The binder covers a surface of the target, a DUF3168 domain-containing protein from Bacteroidales, that is made mostly of loops, with a few strand residues alongside. It offers prolines and aromatic rings to pack against, acidic side chains, and backbone groups free to form hydrogen bonds.

Target sequence: METLFLSIQKRLAESMPELTLVDEDYGQLNTEEDTYPVTFPCALIQIEEIDWDQLAGSSQKGKASIRVKLAIDCYDDTHYSSGTAQKAADRMSLYKKMHGLLNMFKGGILTNEKGEVIDKGFQPLKRVKSVFYSLPGRINVYEGDYSCTILDL

Starting design, a 91-residue minibinder: SLEERLEELEEKVAYFQANPPSKEELRRLQREINELLRQAREELGEPYASQIPQKMSHNRFRGDRKWTEAVLRNVANFLERLRRLIERARQ

Predicted structure:
């Protein structure tokens, strides 16, 4: 579970230099005000839930639900006559880039110096849903909801 | 130099962490950081330029201490990331 979060965080932070912040989602965007304690553009990652099934012995198999929010402030005009209409398309393209990095992404396998596996990691992420919305203060959120399988052996 | 400008901004952020900035001071800091990003992309070129964000921003100045501390912490962490990138490019 820890390696799932850290692997997603690392992949986004290293492959999306456009992002000024890649953090755990602990409610930074869930305010009743139109200001948020983040820098934009940012990605916020949450492991929302894990549904566990018992396997043979003491092992368990989990289906993890992961929510990744790409939040971007919208300061430029994007109306047809603005000269900056492309800014809307640029935000959508950034979400597509984020999805391209997460789709079928697997990892989190850890080995010690002797080559022994100490964490088996997680199975490929699959997008379940895209959710797009705006927040007060001219913030657009492009959310990808993913699932993957993890093992607790 | 790029390194000198980065150092100046790191010092300014540290100062603001101890001496909370005004709305205008934060706006100026944002502009200065964005100028540094532009300068870094021009000076370093590829493959480093594509690893530098086009823009960093915060949405609205709220004025309370917790909001300001969080934003300044994010800025400080970002400047550290940029420093590491510049150091790699200079090797």
């Amino acid at each position: 579970m820890e390696t799932l979060f850290l692997s997603i965080q690392k992949r986004l932070a290293e492959s999306m230099p456009e992002l000024t912040l890649v953090d755990e989602d602990y409610g930074q965007l869930n305010t009743e005000e139109d200001t948020y304690p983040v820098t934009f553009p940012c990605a916020l990652i949450q492991i929302e839930e894990i549904d566990w099934d018992q396997l043979a012995g003491s092992s368990q198999k989990g289906k993890a639900s992961i929510r990744v929010k790409l939040a971007i402030d919208c300061y430029d005009d994007t109306h047809y006559s603005s000269g900056t209409a492309q800014k809307a398309a640029d935000r959508m393209s950034l979400y597509k880039k984020m999805h391209g990095l997460l789709n079928m992404f697997k990892g989190g396998i850890l080995t010690n110096e002797k080559g022994e596996v100490i964490d088996k990691g997680f199975q490929p992420l699959k997008r379940v849903k895209s959710v797009f919305y705006s927040l007060p203060g001219r913030i657009n959120v492009y959310e990808g909801d993913y699932s993957c399988t993890i093992l607790d052996l | 130099s790029l390194e000198e400008r980065l150092e100046e901004l790191e010092e300014k952020v540290a100062y603001f962490q101890a001496n909370p900035p005004s709305k205008e001071e934060l706006r100026r800091l944002q502009r200065e950081i964005n100028e540094l990003l532009r300068q870094a992309r021009e000076e370093l070129g590829e493959p480093y330029a594509s690893q530098i964000p086009q823009k960093m921003s915060h949405n609205r100045f709220r004025g309370d201490r917790k909001w300001t501390e969080a934003v300044l912490r994010n800025v400080a962490n970002f400047l550290e990331r940029l420093r590491r990138l510049i150091e790699r490019a200079r090797q």

All structures and binding outcomes here are computed, and none is measured. Target residues are always labelled as such; the others belong to the binder.

At the start, a binder loop running through P53, M56, S57, N59, R60 and R62 lies across the site. Helix 4 adds W67 against target Y36 and P37, then N74, F78 and R81 along the target stretch from P17 to L21. Each design is made from, and compared with, the best so far, called the baseline.

With M56S/V75N, the modelled interaction gets weaker. In the baseline, loop residue M56 rests against target T20 and T39, while V75 in helix 4 only grazes that T39. The variant cannot be placed reliably, so its contacts are unknown. Serine may be too short to fill the methionine's space, but either change could be responsible.

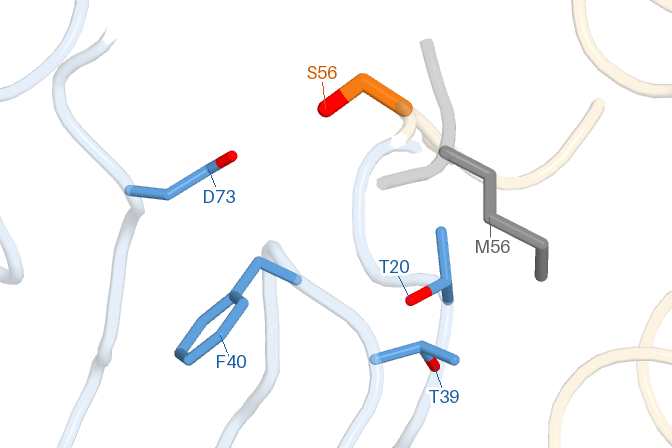
M56S overlaid on the baseline pose near target T20, T39 and F40, with the old side chain gray, the new one orange and target residues blue. Throughout, dashed lines are the polar contacts of just the one model drawn; some don't hold up in repeat predictions, and the text doesn't count them.

Q51H/N59G is predicted to bind more weakly. Q51 in helix 3 lies against target P17, and loop residue N59 meets target F40 and I139 while hydrogen bonding to the backbone of target D34. Glycine removes that side chain and may loosen the loop, though no dependable pose shows this. The starting design remains the baseline.

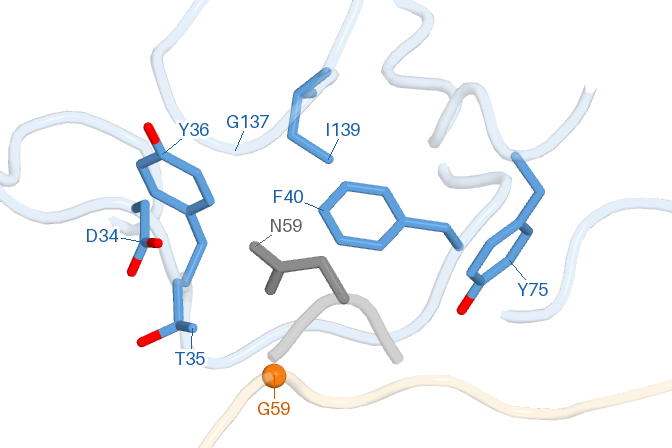
N59G among target D34, F40 and I139.

H58F/R62S strengthens the modelled interaction. Both changes are in the loop. H58 only brushes target V38 and F40, whereas F58 settles against target T39. S62 gives up the arginine's salt bridge to target E33 but keeps contact with target T35. The ring's packing may outweigh the lost charge pair, although the two effects are not separated. Both changes enter the baseline.

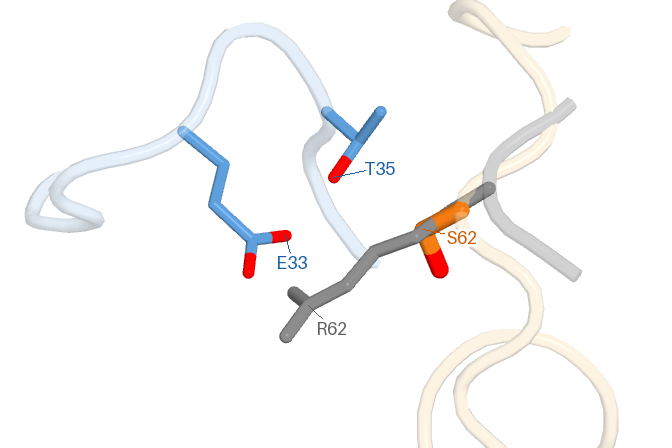
R62S beside target E33 and T35.

S50F/F58N is predicted to bind far more weakly. It puts a bulky ring on helix 3, where S50 hardly reaches target P17, and replaces the ring lying on target T39 with a small polar amide. The resulting pose is uncertain, but the outcome fits a preference for nonpolar packing at position 58.

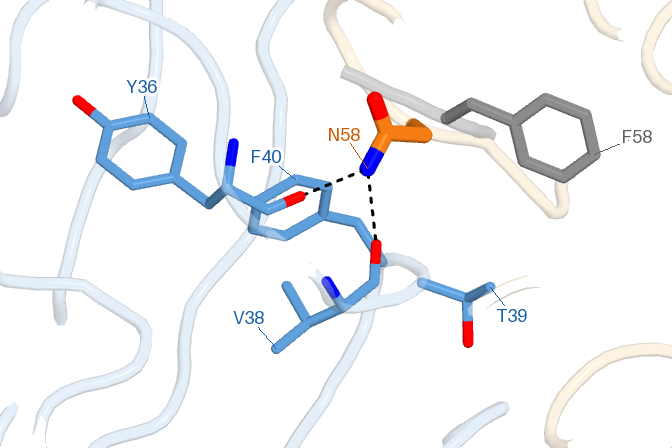
F58N with target Y36, V38, T39 and F40.

Q51L/S57I is predicted to bind more tightly. Q51 only skims target P17 in this baseline, and L51 packs against it, a suitable pairing of nonpolar groups. In the loop, I57 keeps the main-chain hydrogen bond to target F40 and trades serine's hydrogen bond with target D73 for packing on target D73 and Y75. Nearby, K55 gains a salt bridge to target D73. Neither change can be credited alone, and both are carried forward.

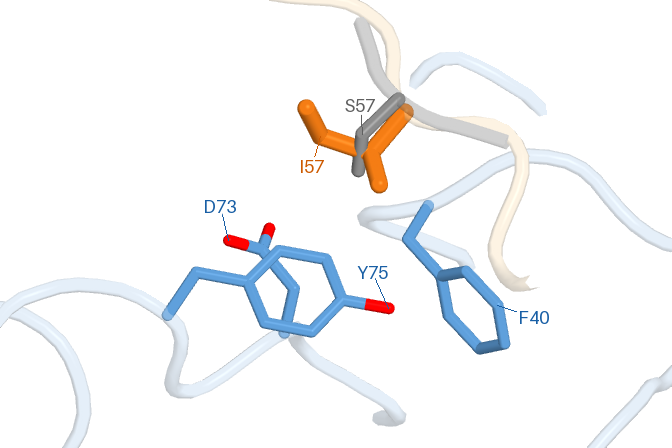
S57I next to target F40, D73 and Y75.

The modelled interaction weakens with I57V/A70I. V57 retains the backbone bond to target F40 and the packing on target D73 and Y75, and position 70 in helix 4 touches target P37 before and after. These unchanged contacts do not explain the loss, and the baseline stands.

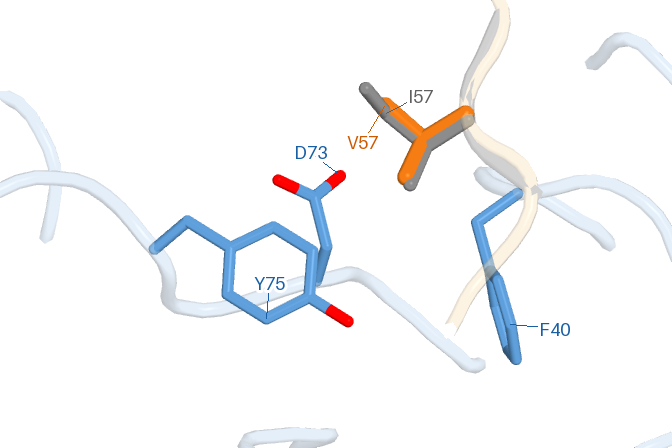
I57V with target F40, D73 and Y75.

L37M/P53A makes the modelled interaction much weaker. Position 37, in helix 2, has no lasting contact with the target in either form. P53 packs against target E18 and T20; A53 keeps the former, loses the latter and forms a main-chain hydrogen bond with target P17. In helix 4, V71 loses contact with target P37 and R81 loses its bond to the target P17 backbone. Proline's rigidity may help seat the wider interface, though an effect of M37 on the fold is also possible.

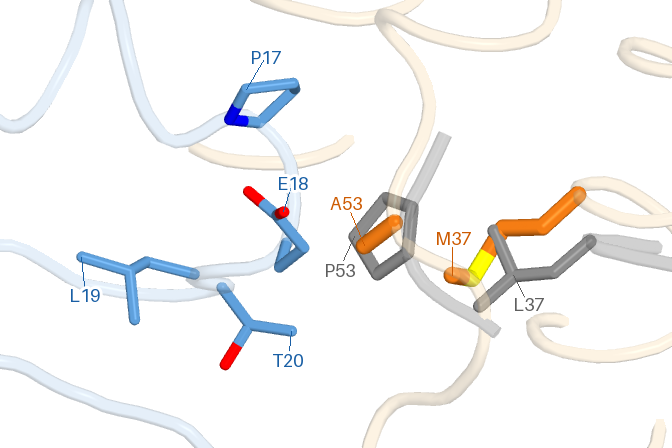
P53A and L37M, shown with target P17, E18, L19 and T20.

For R60K/N74W, predicted binding is far weaker. Loop residue R60 forms a salt bridge with target D34 and touches target T35, while N74 in helix 4 sits against target L21. Lysine preserves the charge, so crowding by tryptophan is a plausible cause, but there is no trustworthy pose to check.

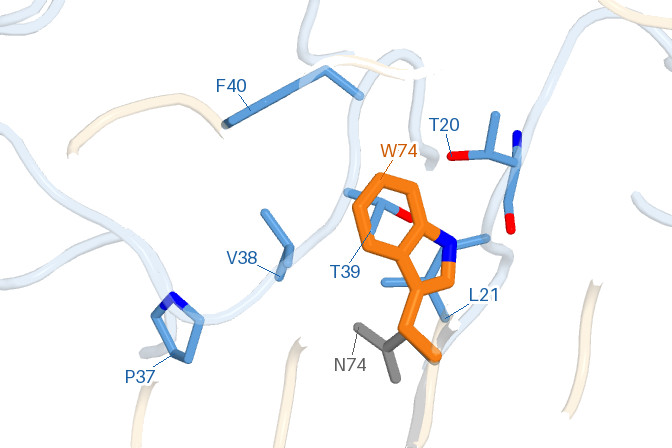
N74W overlaid on the baseline pose near target T20, L21, P37 and T39.

With I57S/F61I, the modelled interaction gets much stronger. S57 restores the hydrogen bond to target D73, a natural match of hydroxyl and carboxylate, and keeps the backbone bond to target F40. Loop position 61 only grazes target T35 with either side chain.

The neighbours also rearrange. K55 exchanges its salt bridge to target D73 for packing on target Y75. N59 leaves target D34 and T35 to meet target I139 and hydrogen bond to the target G137 backbone. The gain may reflect a better seating of the whole loop, and cannot be assigned to serine alone. Both changes join the baseline, which retains L51, F58 and S62.

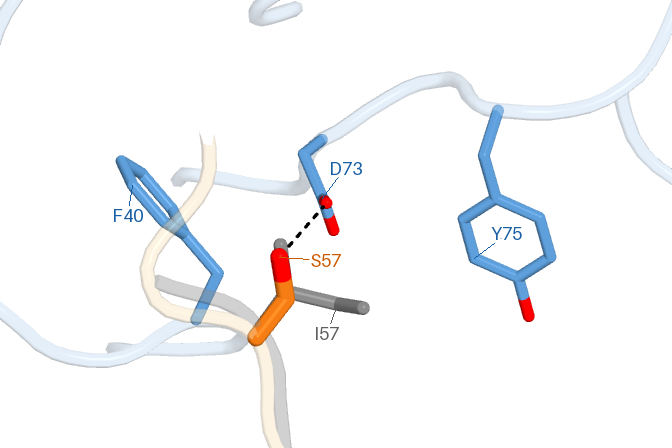
I57S beside target F40, D73 and Y75.

I61T/V71Y is predicted to bind much more weakly. I61 makes only glancing contact with target T35, whereas V71 in helix 4 rests on target P37. Tyrosine may be too large for that spot, or threonine may alter the loop; the variant's placement is too uncertain to tell.

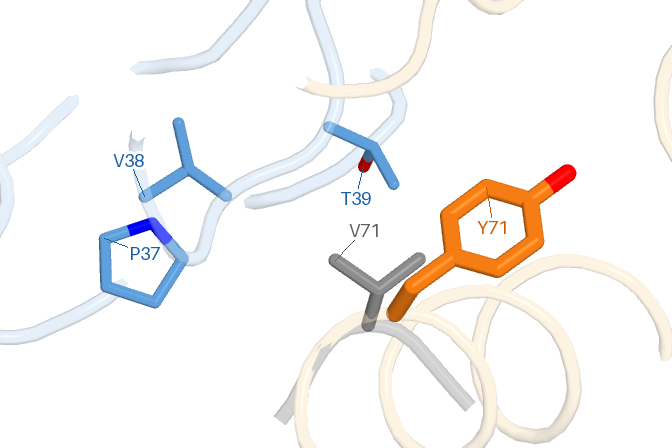
V71Y near target P37, V38 and T39.

S50Y/R81M sharply weakens the modelled interaction. Position 50 stays at the fringe of target P17. R81 in helix 4 hydrogen bonds to the backbone of target P17 and L19, while M81 holds no persistent contact. Methionine's side chain cannot donate those bonds, which makes their loss the likelier cause.

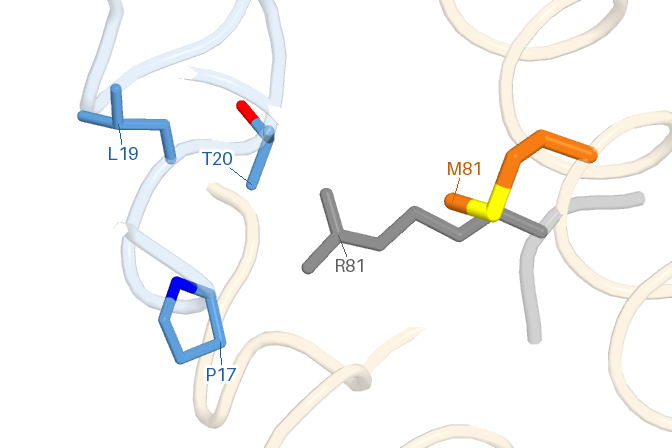
R81M with target P17, L19 and T20.

N59G/R60Y leaves predicted binding about the same. G59 loses the packing on target D73 and I139 and the bond to target G137, and scarcely reaches target F40. Y60 gives up the salt bridge to target D34 but lies against target D34 and G137. The ring may make up for what glycine gives away. The baseline keeps N59 and R60.

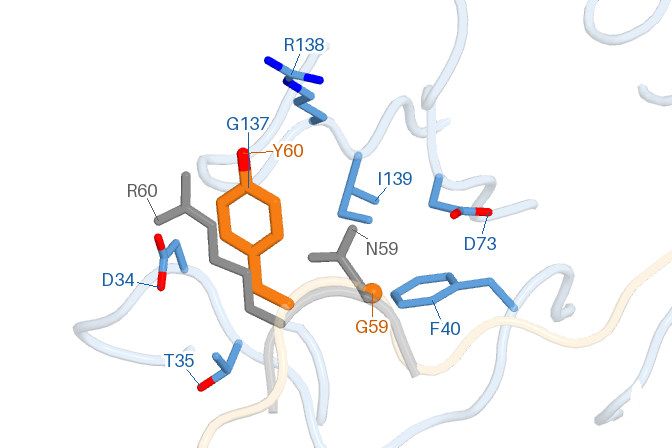
N59G/R60Y among target D34, F40, D73, G137 and I139.

The modelled interaction is far weaker with M56F/W67D, and no reliable pose emerges. W67 in helix 4 covers target T35, Y36 and P37 and hydrogen bonds to the target Y36 backbone. Aspartate removes that broad surface and brings negative charge near an acidic target loop. Phenylalanine may also fit less well than flexible M56 against target T20 and T39.

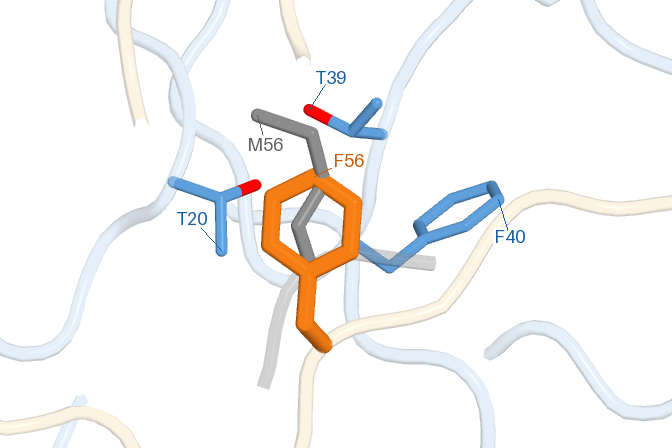
M56F beside target T20, T39 and F40.

M56T/N74F is predicted to bind far more weakly. It shortens the side chain lying on target T20 and T39 and enlarges the one facing target L21. The new contacts cannot be established. The result agrees with earlier replacements of M56 and N74, though each of those also came with a second change.

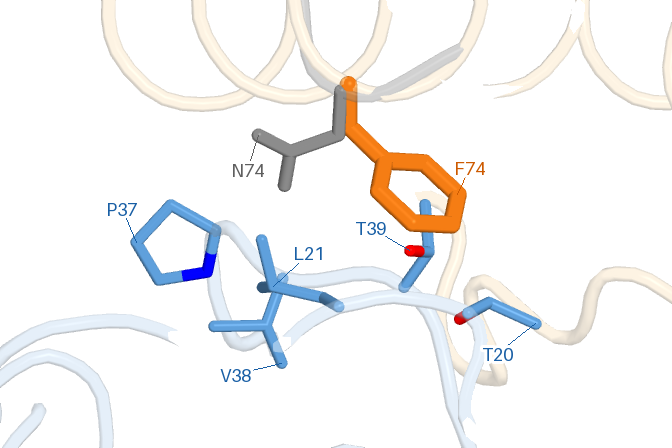
N74F overlaid on the baseline pose near target T20, L21, P37 and T39.

With N59D/S62T, the modelled interaction gets much weaker, and the pose is unresolved. N59 lies against target D73 and bonds to the target G137 backbone. Aspartate lacks the amide's hydrogen-bond donor and could be repelled by target D73. Threonine's extra methyl group, where S62 meets target T35, may contribute too.

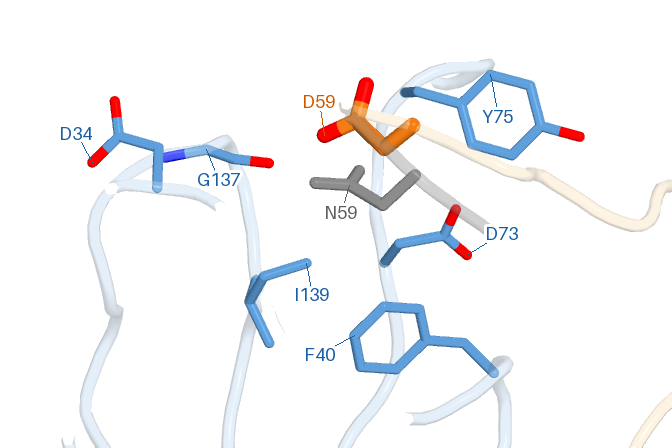
N59D with target D34, F40, D73, G137 and I139.

Predicted binding is much weaker for I61A/S62E. Position 61 still only skims target T35, but E62 loses serine's contact with that residue. N59 also lets go of target F40, G137 and I139. Glutamate may be repelled by target E33 and D34, or the smaller alanine may let the loop shift. Neither change is kept.

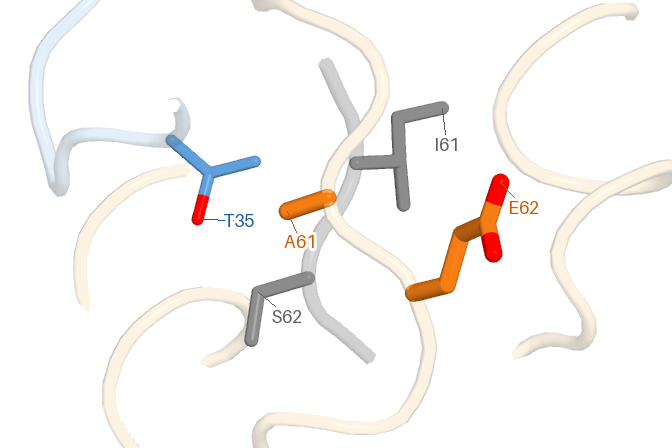
I61A/S62E beside target T35.

The best design overall carries Q51L/H58F/F61I/R62S, with position 57 back at serine, and is predicted to bind far more tightly than the start, through a confidently modelled interface.

Final sequence: SLEERLEELEEKVAYFQANPPSKEELRRLQREINELLRQAREELGEPYASLIPQKMSFNRISGDRKWTEAVLRNVANFLERLRRLIERARQ

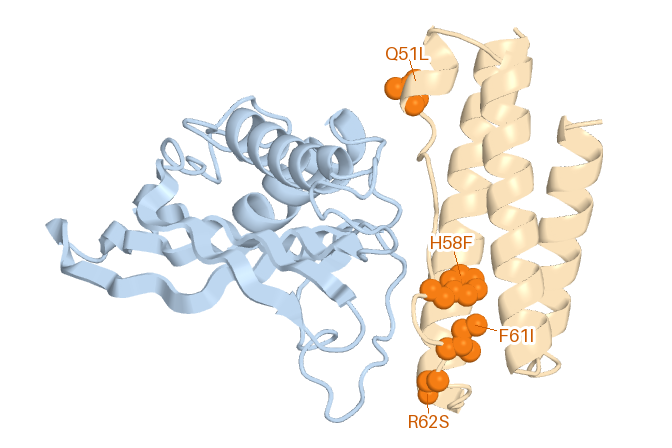
The whole final complex, with the target pale blue, the binder pale orange and side chains that differ from the start as orange spheres.

The predictions favor a binder that combines nonpolar packing with hydrogen bonds to this target's exposed backbone, although paired changes make each single-position preference an inference. Around the binding loop, that means leucine at 51 against target P17, proline at 53, a flexible methionine at 56 on target T20 and T39, and phenylalanine at 58 on target T39. Serine at 57, bonded to target F40 and D73, fares best in company with isoleucine at 61, and a small neutral serine suits 62. N59 and R60 serve well, with a glycine and tyrosine pair about equal.

On helix 4, the predictions favor tryptophan at 67 over target Y36 and P37, compact side chains at 70, 71 and 74, and arginine at 81 to reach the backbone of target P17 and L19. They disfavor acidic residues at 59, 62 and 67, large aromatic rings at 71 and 74, and designs that give up P53, M56 or R81.